Client: An arginine on a strand of my target stands out in an otherwise largely acidic site. The target is a RelE/ParE family toxin of a type II toxin-antitoxin system from Actinomycetes, and the binder is a nanobody, numbered sequentially along its chain.

Target: MADVRFDSEPYVVYTELEKRVSSDLLAGIDDALDLLEEDPGDARVRRRSFRDGLWGIPVRDRIDDWLIVWEFHDTMPDAVVIRYLGTDPFA

Starting nanobody: QVQLQESGGGLVQAGGSLRLSCAASGQTSSIKGMGWFRQAPGKEREFVALIFWSDGETYYADSVQGRFTISRDNAETTVYLQMNSLKPEDTAVYYCAASERSYFRREDRYAYWGQGTQVTVSS

Backbone model:
């Protein structure tokens, strides 16, 4: 299992999503983060690759597709860091 | 099994400060992080602050950022919540919680909970 950590900007995005009344988007993001916590080697959390070790998880939304971008922490071997959470800039 | 005990709650004037403590006992070696939640009358319980045990990294709710500070005792499994510039809307029962899993602001990550300590901020 891995520690899931956030950069400042994706953390703010996540907290803004929590302010919405019940959304399928937040539930999908939480499901993706649960998979990432359980096994960062799972293919479902490595659906896109941007460079060696930088992975993407697409999350569907009704209006826009969203993307979670993550990598292993520089110094903590059991931690992963969310580098980006937002609408998919490649869609 | 982990037992959590909060202390330090009470009545305070607006603008004042309080420091809450939470002592963990039992099988505490499995704890990866601890946090504080609060529940005001008629409201759902909400996240306040958390601290990762491995490196001391902290996260805060927007409503308390800059006013509250979570910290821990390196020698013991105890966390503190320093609450400054208190407002009447901070009135709530404050709960300490602990997790054996990787965690963030979600309640369902926390397996262990204290019984709560009342904080009342008078205007």
């Amino acid at each position: 299992m891995a520690d899931v950590r956030f950069d400042s900007e994706p953390y703010v995005v996540y907290t803004e999503l929590e302010k919405r009344v019940s959304s399928d988007l937040l539930a999908g993001i939480d499901d993706a983060l649960d998979l990432l916590e359980e096994d960062p080697g799972d293919a479902r959390v490595r659906r896109r690759s941007f460079r060696d070790g930088l992975w993407g998880i697409p999350v569907r939304d009704r209006i826009d597709d969203w993307l979670i971008v993550w990598e292993f922490h520089d110094t903590m071997p059991d931690a992963v860091v969310i580098r980006y959470l937002g609408t998919d800039p490649f869609a | 099994q982990v037992q959590l005990q909060e202390s330090g709650g009470g009545l305070v004037q607006a603008g004042g400060s309080l420091r809450l403590s939470c002592a963990a006992s039992g099988q505490t070696s499995s704890i990866k992080g601890m946090g504080w939640f609060r529940q005001a009358p008629g409201k759902e319980r909400e996240f306040v602050a958390l601290i990762f045990w491995s490196d001391g990294e902290t996260y805060y709710a927007d409503s308390v950022q800059g006013r509250f500070t979570i910290s821990r005792d390196n020698a013991e499994t105890t966390v503190y919540l320093q609450m400054n510039s208190l407002k009447p809307e901070d009135t709530a029962v404050y709960y300490c919680a602990a997790s054996e899993r990787s965690y963030f602001r979600r309640e369902d990550r926390y397996a262990y909970w204290g019984q709560g300590t009342q904080v009342t901020v008078s205007s």

Consultant: That is the target's Arg5, met by the binder's CDR2 residues Phe52, Ser54, Asp55 and Glu57. Arginines in CDR3 face the target's acidic helical residues. All structures and binding effects here are predictions, with no binder made or tested. Each variant is compared with the reference, the best design so far.

Client: What does Arg106Tyr + Arg109Tyr do in CDR3?

Consultant: It is computed to be unfavorable. These arginines form salt bridges with the target's Asp30, Asp34 and Glu37, which neutral tyrosines cannot do. The variant has no reliable pose, so its contacts are unknown.

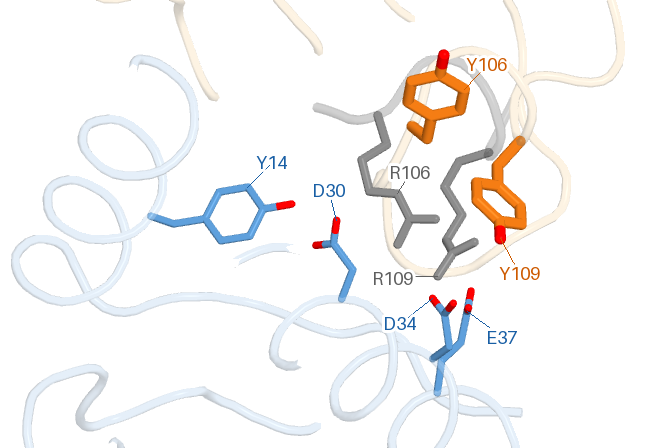
Arg106Tyr + Arg109Tyr on the reference pose near Asp30, Asp34 and Glu37, with old side chains gray, new ones orange and target residues blue. Only one of the repeated predictions is pictured each time, with dashes for its possible hydrogen bonds; the text goes by what most predictions agree on, which may be fewer bonds.

Client: And Asp55Lys + Arg105Lys?

Consultant: The calculation disfavors it and leaves the pose uncertain. Lys55 would put a positive charge beside the target's Arg5. Lys105 keeps its charge but lacks the flat guanidinium group of Arg105, which lies against the target's Tyr11, Tyr14, Thr15 and Glu18.

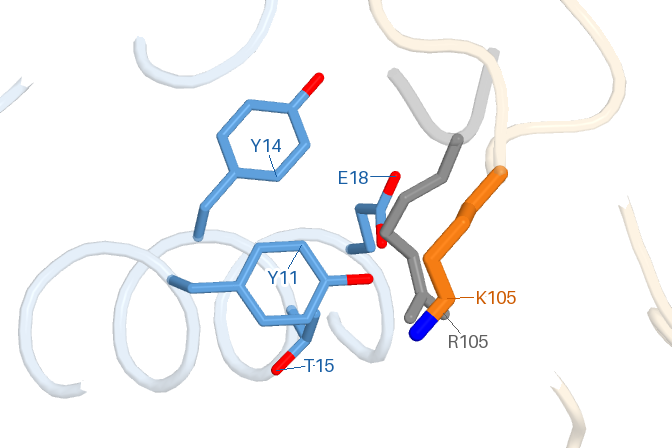
Arg105Lys with the target's Tyr11, Tyr14, Thr15 and Glu18.

Client: How about Asp55Ser + Ser102Ile + Tyr103Val?

Consultant: The modelled interaction gets weaker, with no dependable structure. Ser55 cannot form a salt bridge with the target's Arg5, and Ile102 lacks the hydroxyl that bonds to the target backbone at Ala2 and Val4. Tyr103 has little contact to lose.

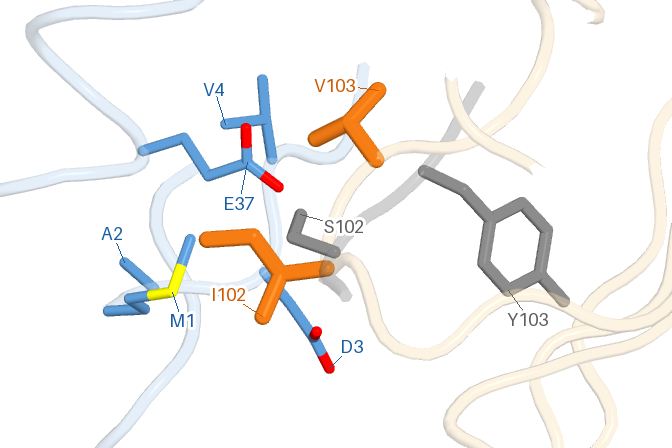
Ser102Ile + Tyr103Val on the reference pose, near the target's Ala2, Val4 and Glu37.

Client: What about Trp53Leu + Thr58Ala + Tyr103Leu?

Consultant: It is predicted to stabilize the complex and becomes the reference. Where Tyr103 only grazes the target, Leu103 rests against its Val4, Leu33 and Glu37. Better hydrophobic packing may help, but the CDR2 mutations could also contribute, despite making no lasting contact.

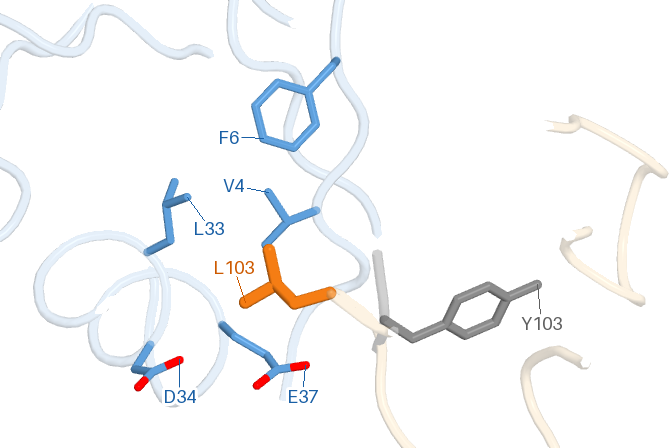
Tyr103Leu with the target's Val4, Leu33 and Glu37.

Client: With those carried forward, what of Phe52Tyr + Arg106Asn?

Consultant: This pair is disfavored by the calculation. Tyr52 gains a hydrogen bond to the target's Val4 backbone but leaves Asp3. Asn106 gives up the salt bridges to the target's Asp30 and Asp34, plausibly the greater cost.

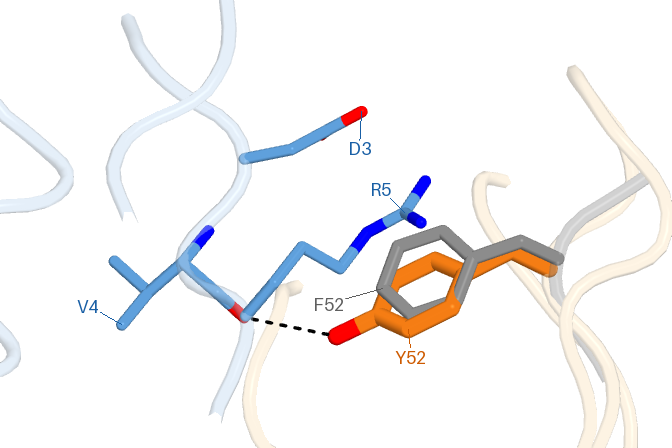
Phe52Tyr with the target's Asp3, Val4 and Arg5.

Client: Asp55Phe + Tyr59Leu + Leu103Lys?

Consultant: It is predicted to destabilize the complex greatly, and no clear pose emerges. It removes the acid paired with the target's Arg5 and the hydroxyl bonded to its Phe6 backbone, and would bring a charge toward its hydrophobic Val4 and Leu33.

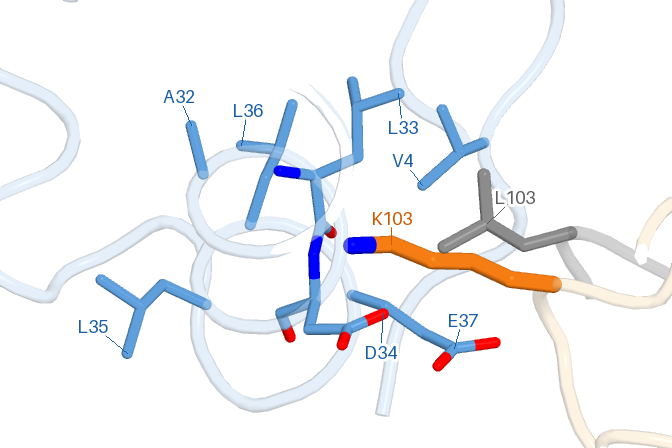
Leu103Lys on the reference pose, near the target's Val4, Leu33 and Glu37.

Client: How does Arg101His + Leu103Met fare?

Consultant: The modelled interaction is essentially unchanged, so the reference stays. His101 trades a salt bridge with the target's Glu37 for a hydrogen bond. Met103 keeps the target's Val4 and Leu33, and touches Phe6 in place of Glu37.

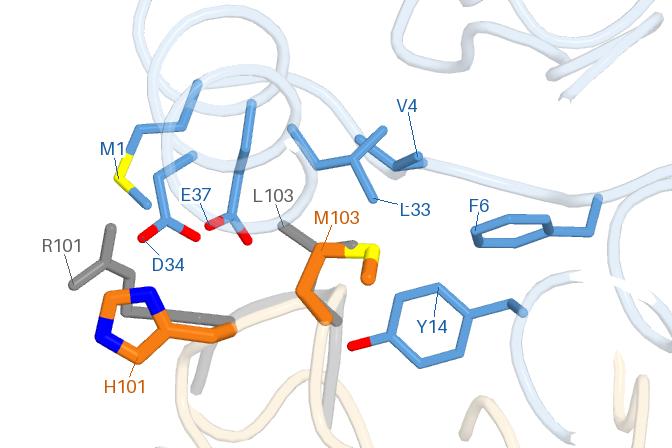
Arg101His + Leu103Met with the target's Val4, Phe6, Leu33 and Glu37.

Client: And Ser30Gly + Leu103Pro?

Consultant: This is computed to be strongly favorable and becomes the reference. Neither Gly30, in CDR1, nor Pro103 keeps steady contact with the target, so direct contacts don't explain it. Proline may shape CDR3: the binder's Arg101 gains a salt bridge to the target's Asp34, and Phe104 reaches its Phe6, although Ser102 loses some hydrogen bonding. Glycine's share cannot be separated.

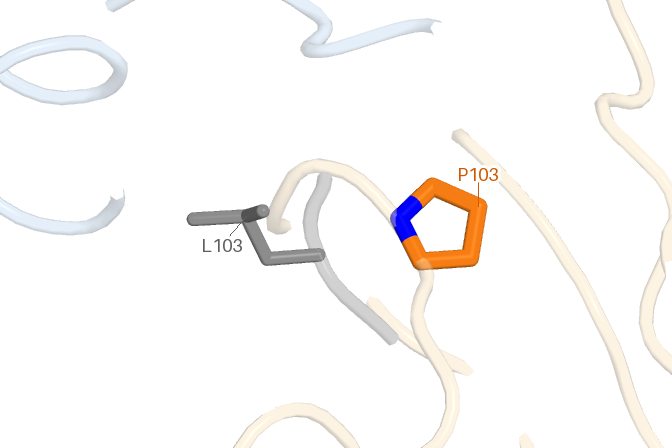
Leu103Pro, with the old binder laid onto the new pose and no target residue close enough to draw.

Client: Building on that, Tyr59Trp + Ser102Asn?

Consultant: The modelled interaction gets much weaker. Trp59 still touches the target's Phe6 and Tyr11 but loses the hydrogen bond to Phe6, while Asn102 keeps serine's bonds. The binder's Phe104 shifts from the target's Tyr11 and Tyr14 toward Val4 and Leu33, so the added bulk may be displacing CDR3.

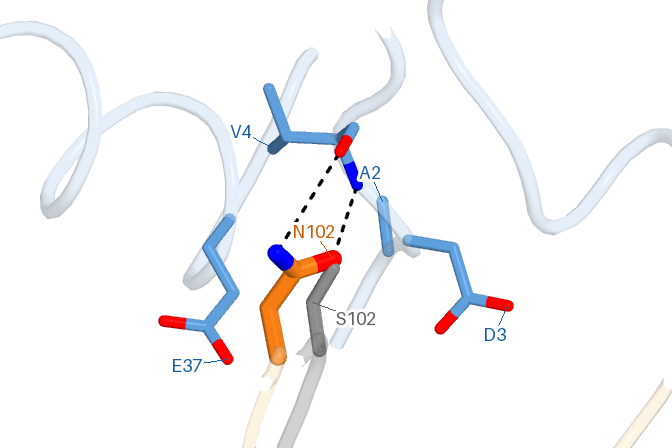
Ser102Asn with the target's Asp3, Val4 and Glu37.

Client: What happens with Ser102Thr + Arg106Asn?

Consultant: The calculation strongly disfavors it and settles on no pose. Threonine keeps a hydroxyl but could crowd the target's strand at Val4 with its methyl group. Asn106 again removes the charge facing the target's Asp30 and Asp34.

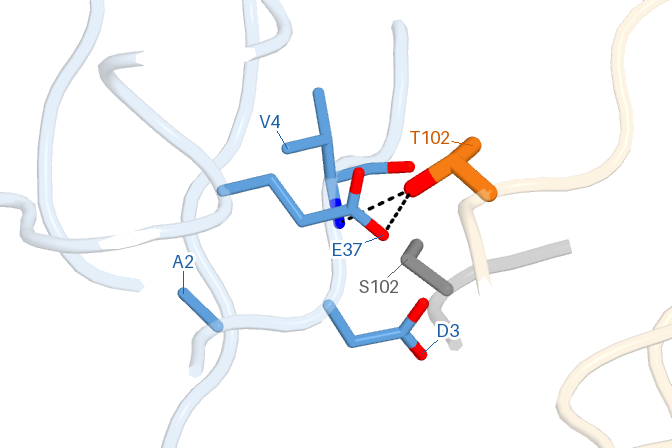
Ser102Thr with the target's Ala2, Asp3, Val4 and Glu37.

Client: Tyr59His + Arg101Lys + Arg106Thr?

Consultant: That is computed to be highly unfavorable. His59 loses the target's Phe6, and Lys101 keeps Asp34 but not Glu37. Thr106 exchanges its salt bridges for hydrogen bonding to the target's Glu18, probably a poor trade on this acidic surface.

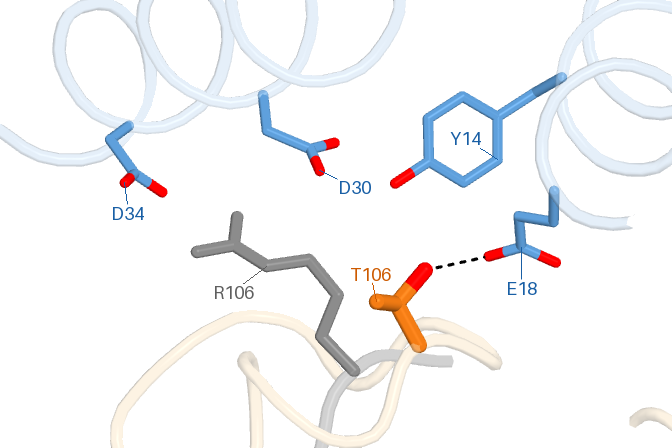
Arg106Thr with the target's Glu18, Asp30 and Asp34.

Client: What about Lys32His + Ser102Lys?

Consultant: Marked destabilization is predicted, with no trustworthy pose. In the reference, CDR1's Lys32 pairs with the target's Asp3, which a mostly neutral histidine would do poorly. Lys102 may be too long for serine's place, despite the nearby acids.

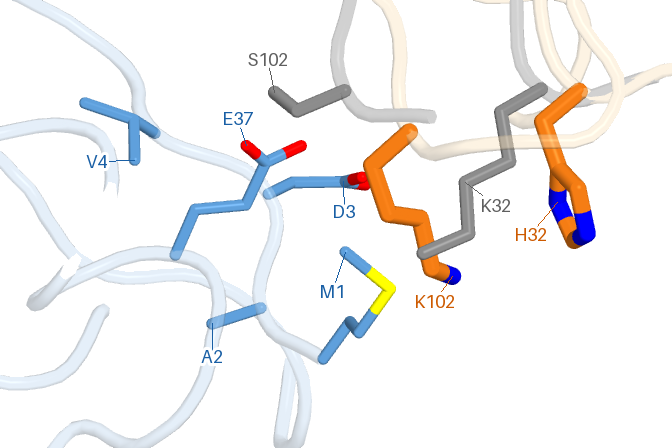
Lys32His + Ser102Lys with the target's Asp3, Val4 and Glu37.

Client: And Asp55Leu + Ser102Arg?

Consultant: The modelled interaction weakens sharply, and the placement is unresolved. Leucine offers the target's Arg5 no countercharge, and arginine would need far more room than Ser102 takes beside the target's Val4 backbone.

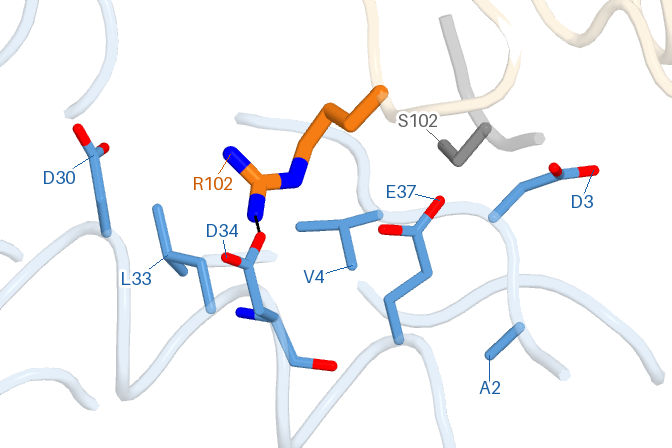
Ser102Arg with the target's Asp3, Val4, Asp34 and Glu37.

Client: How does Phe52Met + Phe104Pro + Arg109Tyr compare?

Consultant: It is heavily disfavored by the calculation. Met52 keeps the target's Arg5 but leaves Asp3. Pro104 replaces aromatic packing against the target's Phe6, Tyr11 and Tyr14 with a backbone hydrogen bond to Tyr11. Tyr109 merely brushes the target's Asp34, where arginine bridges it and Glu37. Any of these losses could matter.

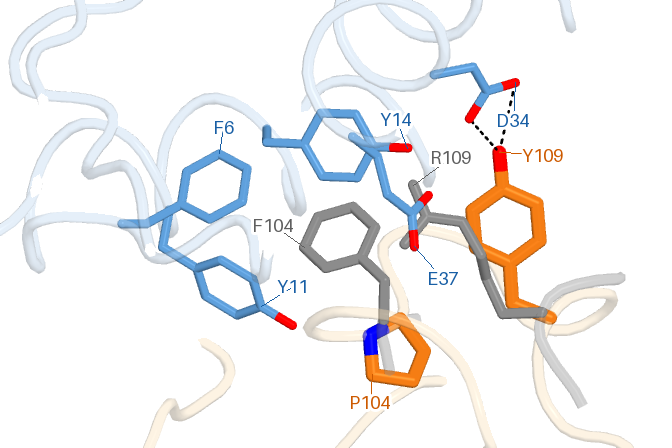
Phe104Pro + Arg109Tyr with the target's Phe6, Tyr11, Tyr14, Asp34 and Glu37.

Client: Asp55Tyr + Arg105Lys?

Consultant: This is predicted to destabilize the complex severely, with no credible pose. Tyr55 cannot match the charge of the target's Arg5, and lysine may not reproduce Arg105's hydrogen bond to the target's Tyr11 together with its salt bridge to Glu18.

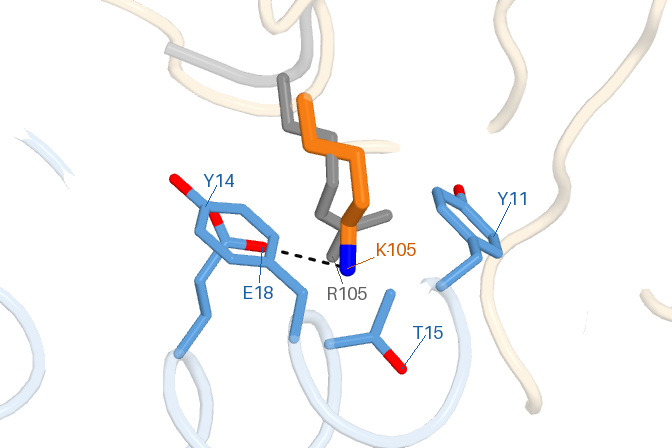
Arg105Lys beside the target's Tyr11, Tyr14 and Glu18.

Client: What of Phe52Glu + Arg101Ile + Arg105Lys?

Consultant: It is computed to be very unfavorable, and its contacts cannot be read. Glu52 would place an acid near the target's Asp3, and Ile101 removes the charge serving its Asp34 and Glu37. Lys105 again comes with other mutations, so its own effect remains unknown.

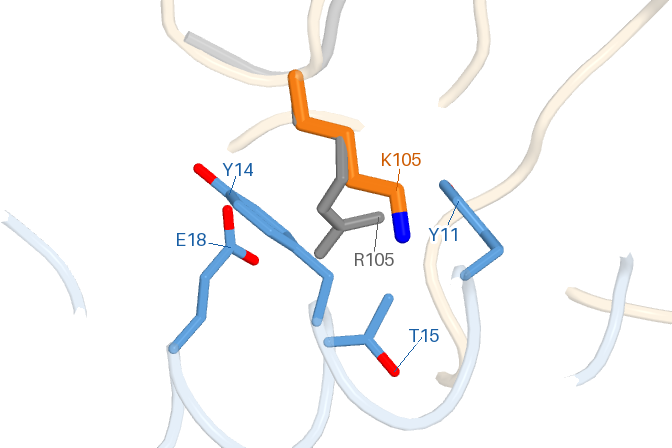
Arg105Lys on the reference pose, near the target's Tyr11, Tyr14 and Glu18.

Client: And Ser102Ile + Arg106Asn?

Consultant: The modelled interaction becomes far weaker, without a well-defined pose. Isoleucine's side chain cannot hydrogen-bond to the target's Val4 backbone, and asparagine cannot form salt bridges with its Asp30 and Asp34.

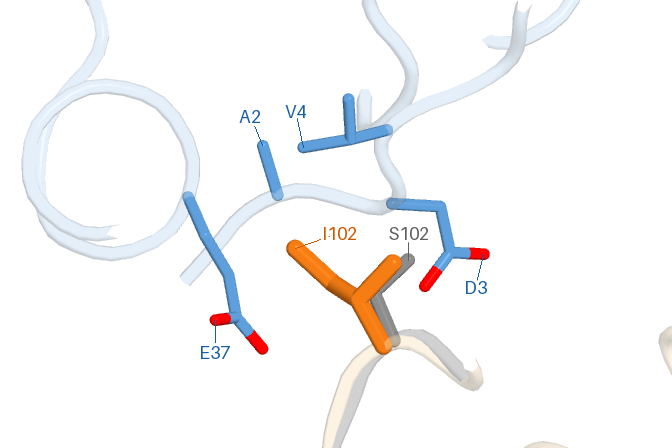
Ser102Ile on the reference pose, near the target's Asp3, Val4 and Glu37.

Client: How about Tyr59Met + Phe104Trp?

Consultant: The calculation finds little difference, and the reference stays. Met59 loses the target's Phe6 but keeps Tyr11. Trp104 retains the aromatic packing and adds a hydrogen bond to the target's Tyr14. Either the effects offset each other, or Tyr59's hydrogen bond is dispensable.

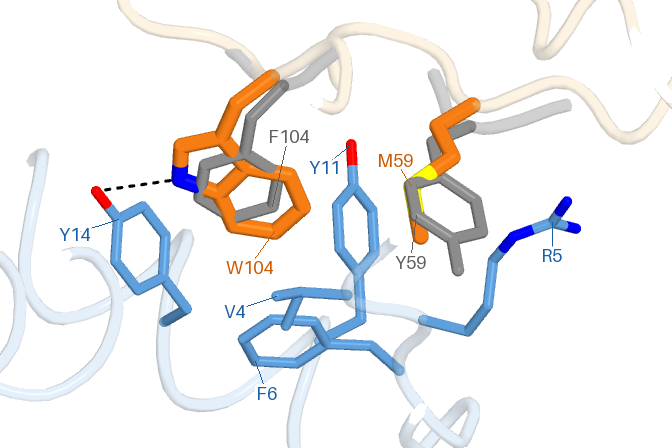
Tyr59Met + Phe104Trp with the target's Phe6, Tyr11 and Tyr14.

Client: Which design comes out best overall?

Consultant: The one carrying Ser30Gly + Trp53Leu + Thr58Ala + Tyr103Pro relative to the start. Its predicted binding is much stronger, and its modelled interface is well defined.

Its sequence: QVQLQESGGGLVQAGGSLRLSCAASGQTSGIKGMGWFRQAPGKEREFVALIFLSDGEAYYADSVQGRFTISRDNAETTVYLQMNSLKPEDTAVYYCAASERSPFRREDRYAYWGQGTQVTVSS

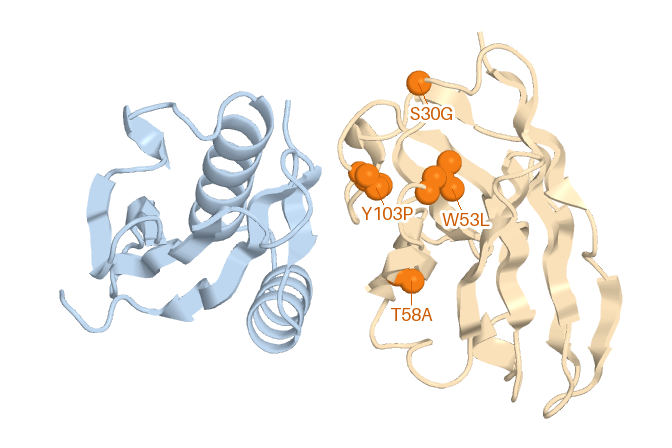
The final complex, with the target pale blue, the binder pale orange and side chains that differ from the start as orange spheres.

Client: So what does this target want from a binder?

Consultant: The predictions favor matched charges: the binder's Asp55 and Glu57 around the target's Arg5, Lys32 at its Asp3, and arginines at 101, 106 and 109 along its Asp30, Asp34 and Glu37. Histidine at 101 appears tolerated in an earlier reference.

They also favor covering the target's Phe6, Tyr11 and Tyr14 with phenylalanine or tryptophan at binder position 104, flanked by Tyr59 and by Arg105, which reaches the target's Glu18. Phe52 suits the target's Arg5 and Asp3, the small Ser102 suits its strand backbone, and proline at 103 accompanies the large gain without needing target contact.

The calculations disfavor variants that remove the acid at 55, enlarge 102, put lysine at 105 or neutralize 106 or 109. Because every variant combines mutations, these single-position preferences remain inferences.